Designing an antibody Fv against a Sinorhizobium DUF302 protein

The target is a DUF302 domain-containing protein from Sinorhizobium, and the sequence shown may be just one domain of it.

Target sequence: MVPSDLENGIASHLSFEQTLARLLHGITRRHLKIFATIDFAADAGSVGMDLRPTAIIIFGNPTIGTHLLQDVQTSALDLPLKVLVYQDSRGEIWITHIDPVTIAERHGLGPEARQAAALMRQLLIELAAEAASR

The binder is an antibody Fv with two chains, VH and VL.

Starting design: VH: EVQLVESGGGLVQPGGSLRLSCAASGFTFSNYGMHWVRQAPGKGLEWVGAINPSSGSTNYADSVKGRFTISADTSKNTAYLQMNSLRAEDTAVYYCARSEGGQYLQPFDYWGQGTLVTVSS VL: DIQMTQSPSSLSASVGDRVTITCRASQVIDDFLAWYQQKPGKAPKLLIYAADQLESGVPSRFSGSGSGTDFTLTISSLQPEDFATYYCQQYQYRPTTFGQGTKVEIK

The site centres on a helical stretch of the target from E17 to R29, which mixes charged, polar and hydrophobic side chains, and extends to nearby strand and loop residues. Binder residues are always marked VH or VL, and unmarked residues belong to the target. Numbering runs sequentially along each chain and follows no antibody scheme. All structures and binding effects here are predicted by computation, not measured in a laboratory.

Each variant makes one swap in the running best, which is initially the starting design.

1. Will the target be bound less tightly after VL D30W? Prediction: Yes, less tightly. In CDR-L1, the aspartate forms salt bridges with target R22 and R134. Tryptophan lies against R134 but makes neither bridge, and VH Q106 loses its hydrogen bond to T28. A neutral ring seems a poor substitute for a negative charge beside these arginines. The starting design remains the running best.

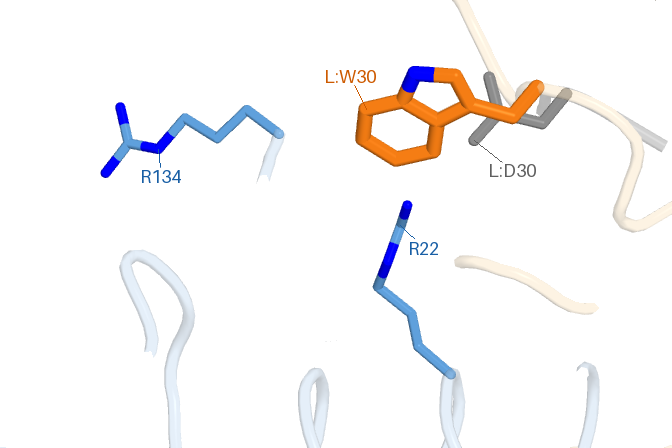
VL D30W is shown with target R22 and R134, the old side chain in gray, the new one in orange and the target's residues in blue. The close-ups each come from a single predicted structure, whose polar contacts are dashed; the discussion ignores those that don't recur across predictions.

2. True or false: VL D30E strengthens binding to the target. Prediction: True, binding improves. Glutamate keeps the salt bridge to R22 and gives up the one to R134. Elsewhere, VH Q106 gains a hydrogen bond to the backbone of A21, and VL Y49 gains one to the backbone of T28. The longer acid may preserve the charge pairing while letting the Fv settle more favourably. This variant becomes the running best.

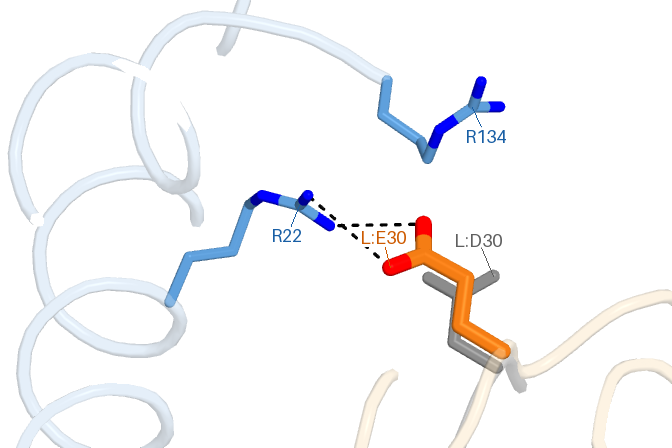
VL D30E is shown with target R22 and R134.

3. Does VL Q92D make this Fv a better binder? Prediction: No, it is about the same. The CDR-L3 glutamine only grazes R22, whereas aspartate forms a salt bridge with R134. The new pairing may do no more than repay the cost of drawing charged groups away from water. The swap is not kept.

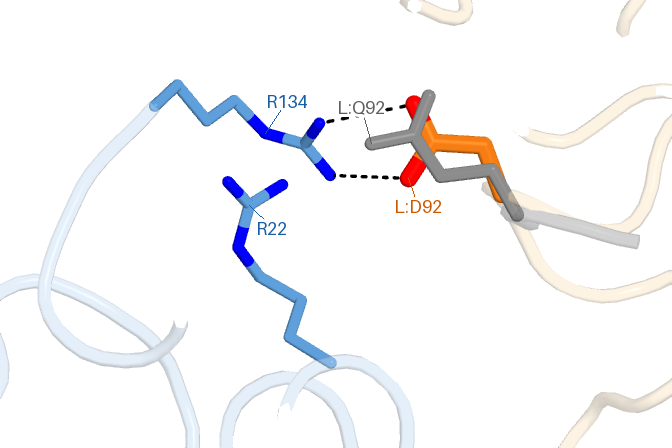
VL Q92D is shown with target R22 and R134.

4. What happens to binding of the target when the binder carries VL F32M? Prediction: Binding probably deteriorates. The CDR-L1 phenylalanine rests against R22 and H25, and methionine reaches both of these plus A21. VH S57 gains a hydrogen bond to D39 and VL Y93 meets Q18, while VH N31 loses its hydrogen bond to the F35 backbone. Despite the added contacts, a flexible chain may suit this surface less well than a flat aromatic ring. The running best is unchanged.

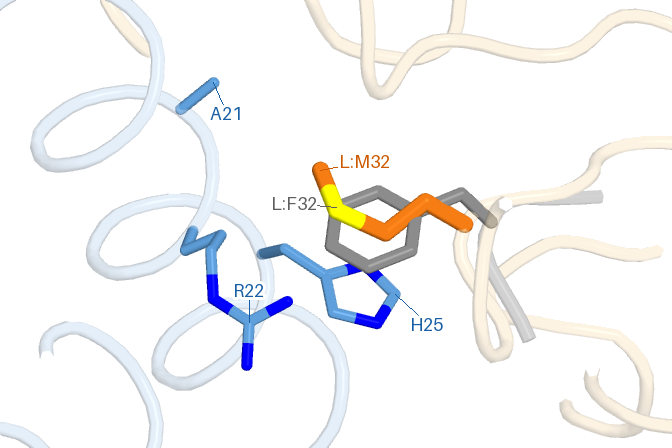
VL F32M is shown with target A21, R22 and H25.

5. Does VH P107Y favour or disfavour binding to the target? Prediction: It favours binding. The CDR-H3 proline has no lasting contact with the target, while tyrosine hydrogen-bonds to T28. Neighbouring contacts shift too: VH L105 now packs against L24, H25 and T28, VH Y104 and VH Q106 leave L24, and VH Q106 loses its bond to the A21 backbone. Replacing a constrained proline with an aromatic residue may let the loop fit the helix better. The swap is carried forward.

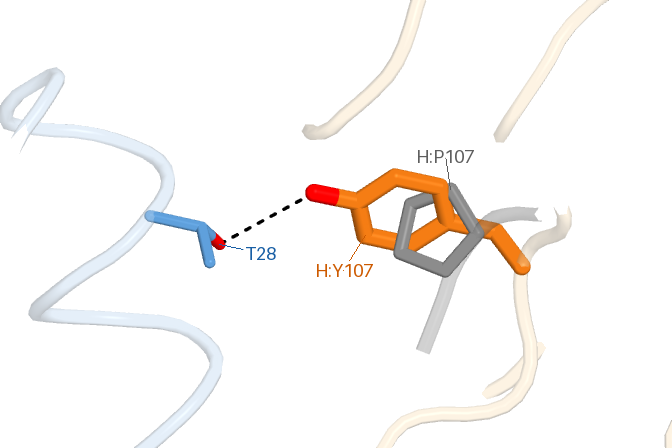
VH P107Y is shown with target T28.

6. With VH G101N, is binding to the target tightened or loosened? Prediction: Greatly loosened, by the look of it. This CDR-H3 glycine brushes L24, I34 and T37. Asparagine presses against L24 and I34, and VH Y104 returns to L24, but VL Y91 loses its hydrogen bond to H25. A polar amide may be unwelcome against hydrophobic residues, or the loop may need glycine's small size and flexibility. Glycine stays.

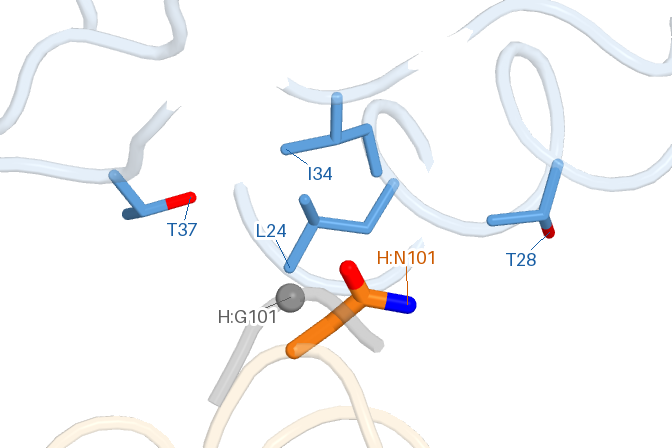
VH G101N is shown with target L24, T28, I34 and T37.

7. Will the target be bound less tightly after VH Y107F? Prediction: No, about equally tightly. Without the hydroxyl, this CDR-H3 residue loses its hydrogen bond to T28 and makes only glancing contact there. That suggests the earlier gain owes more to the ring, or to the removal of proline, than to the hydrogen bond. The running best retains tyrosine.

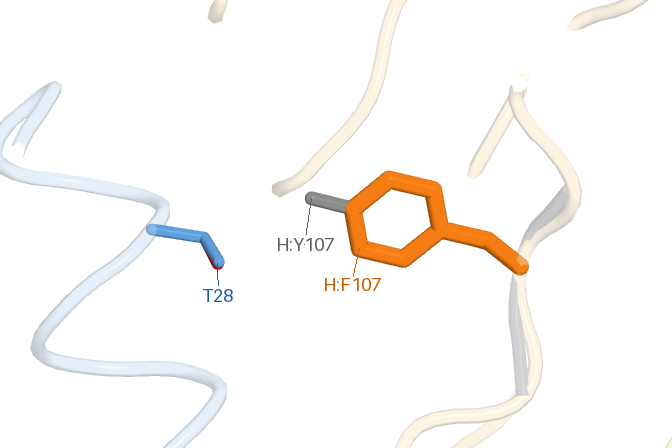
VH Y107F is shown with target T28.

8. True or false: VL D31T strengthens binding to the target. Prediction: False; binding gets weaker. The CDR-L1 aspartate hydrogen-bonds to H25 and forms a salt bridge with R29, and threonine keeps only the hydrogen bond. VL E30 gains a bridge to R134, while VL Y91 loses its hydrogen bond to H25. Polarity alone apparently cannot replace a negative charge facing R29. The swap is dropped.

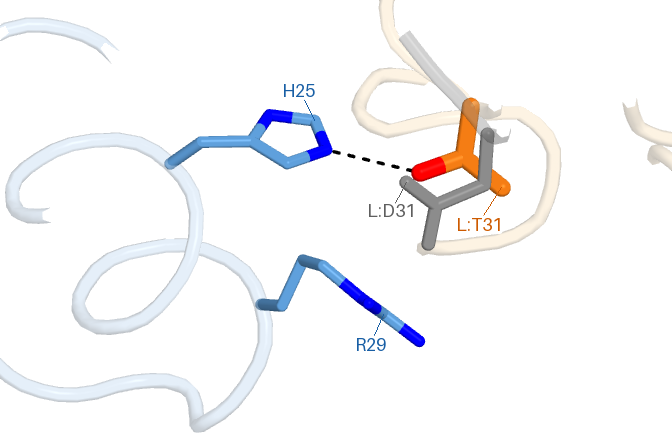
VL D31T is shown with target H25 and R29.

9. Does VL Y91R make this Fv a better binder? Prediction: No, a far worse one. The CDR-L3 tyrosine both packs against H25 and hydrogen-bonds to it. The arginine variant cannot be placed reliably, so there are no new contacts to explain the result. One possibility is that it removes a well-fitted ring while bringing positive charge to a helix that already bears R22 and R29. The running best stands.

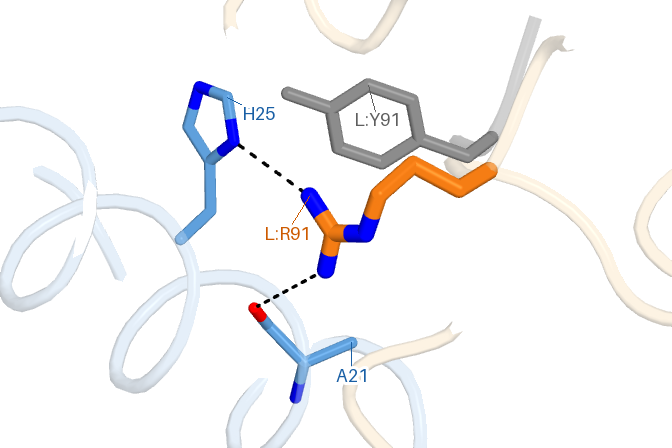
VL Y91R is shown with target A21 and H25.

10. What happens to binding of the target when the binder carries VL F32P? Prediction: Binding probably deteriorates sharply. Phenylalanine covers R22 and H25, but proline reaches only H25. Also lost are the packing of VL Y49 against T28 and the hydrogen bonds from VL Y91 to H25 and from VL Y93 to R134. Like methionine, proline lacks the aromatic face, and it may distort CDR-L1 as well. Phenylalanine stays.

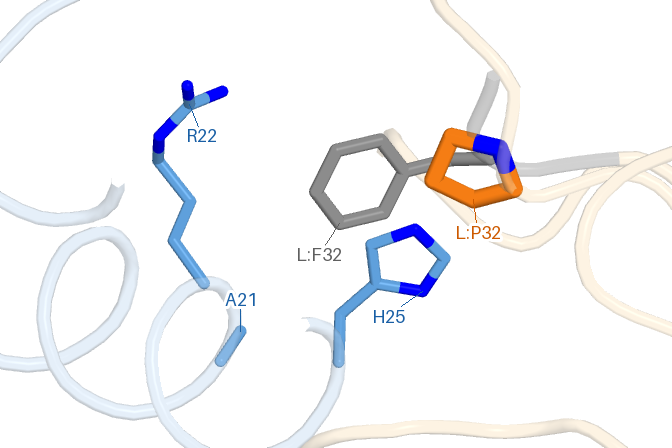
VL F32P is shown with target A21, R22 and H25.

11. Does VL R94K favour or disfavour binding to the target? Prediction: It does neither. At this CDR-L3 position, arginine and lysine each form a salt bridge with E17, so either positive side chain appears to serve. The running best keeps arginine.

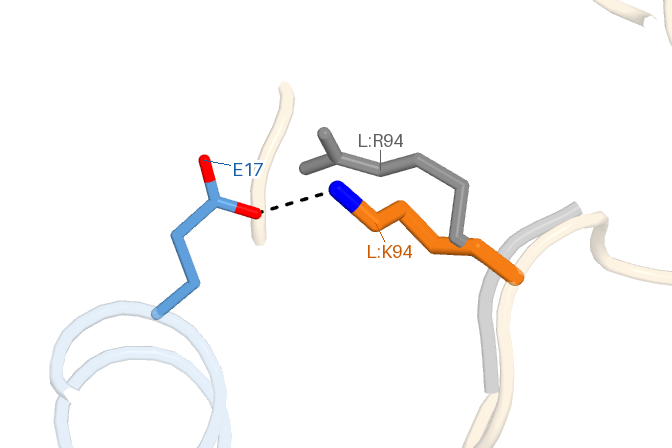
VL R94K is shown with target E17.

12. With VL D31G, is binding to the target tightened or loosened? Prediction: Loosened a great deal, it seems. Glycine forfeits the aspartate's bridge to R29 and its hydrogen bond to H25, which it scarcely reaches. VL Y91 loses both its bond and its packing with H25, and VL Y93 stops packing against R134. New contacts from VH Y104 to D39, VL E30 to R134 and VL F32 to A21 do not compensate. The wider loss around H25 may explain why glycine costs more than threonine. The swap is discarded.

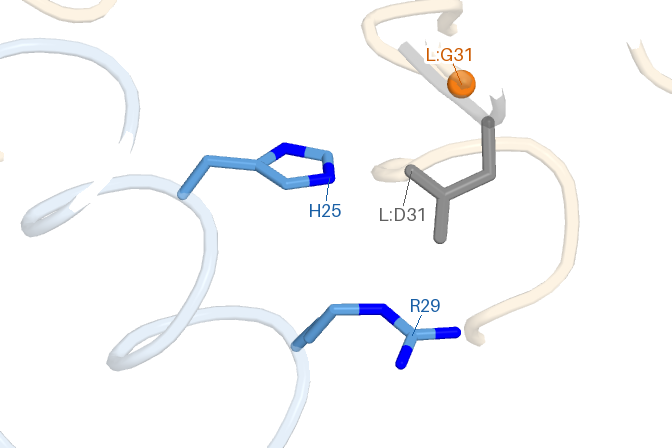
VL D31G is shown with target H25 and R29.

13. Will the target be bound less tightly after VL Q53K? Prediction: No, about as tightly as before. The CDR-L2 glutamine lies against R29 and hydrogen-bonds to target H31. Lysine lies against both without that bond, which suggests that packing by a long side chain can stand in for it. Glutamine remains in the running best.

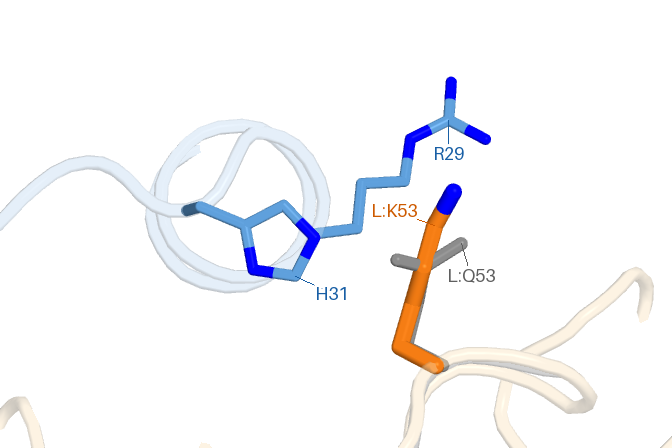
VL Q53K is shown with target R29 and H31.

14. True or false: VH E100D strengthens binding to the target. Prediction: True, binding improves. The CDR-H3 glutamate only skims T28 and I34. Aspartate settles against I34, and the backbone of VH G101 gains a hydrogen bond to T37. Since the charge is the same, the likely benefit is a shorter side chain that lets the loop approach the target's strand. This variant becomes the running best.

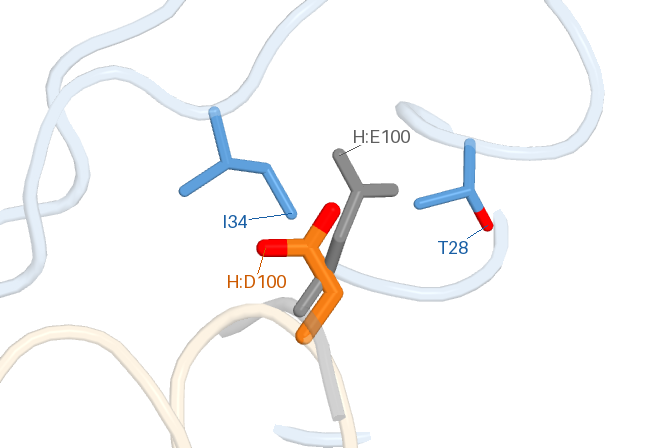
VH E100D is shown with target T28 and I34.

The best design overall combines VL D30E, VH P107Y and VH E100D, and is predicted to bind far better than the starting design.

Final design: VH: EVQLVESGGGLVQPGGSLRLSCAASGFTFSNYGMHWVRQAPGKGLEWVGAINPSSGSTNYADSVKGRFTISADTSKNTAYLQMNSLRAEDTAVYYCARSDGGQYLQYFDYWGQGTLVTVSS VL: DIQMTQSPSSLSASVGDRVTITCRASQVIEDFLAWYQQKPGKAPKLLIYAADQLESGVPSRFSGSGSGTDFTLTISSLQPEDFATYYCQQYQYRPTTFGQGTKVEIK

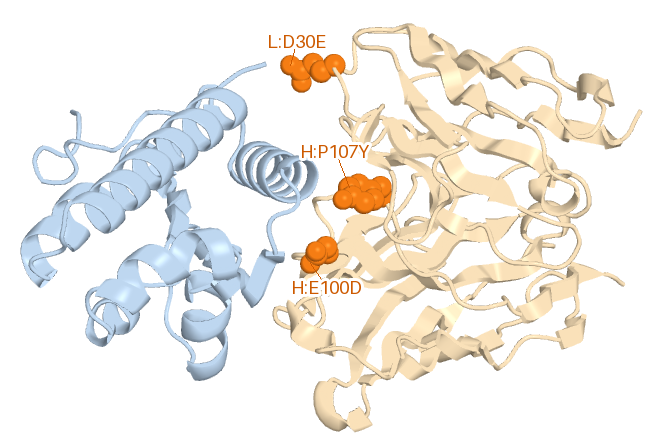
The whole final complex is shown with the target in pale blue, the binder in pale orange and the side chains that differ from the start as orange spheres.

Along the target's helix, the predictions favour acids opposite the arginines: glutamate at VL 30 for R22, and aspartate at VL 31 for R29 and H25. They also favour aromatic rings around H25, supplied by VL F32 and VL Y91. Several variants with weaker predicted binding lose the hydrogen bond from VL Y91 to H25, so it looks worth protecting.

In CDR-H3, the predictions favour compact residues beside I34 and T37, with aspartate at VH 100 and glycine at VH 101, and either tyrosine or phenylalanine at VH 107. VH Y104 and VH L105 pack along the helix in the modelled complex, though no swap tests them. There is latitude at VL 94, where arginine or lysine pairs with E17, and for the swaps tried at VL 53 and VL 92.

The predictions argue against removing the acids at VL 30 and VL 31, replacing the rings at VL 32 and VL 91, or crowding VH 101 with a side chain such as asparagine. An extra contact alone does not ensure better predicted binding, so each swap is best judged across the whole interface.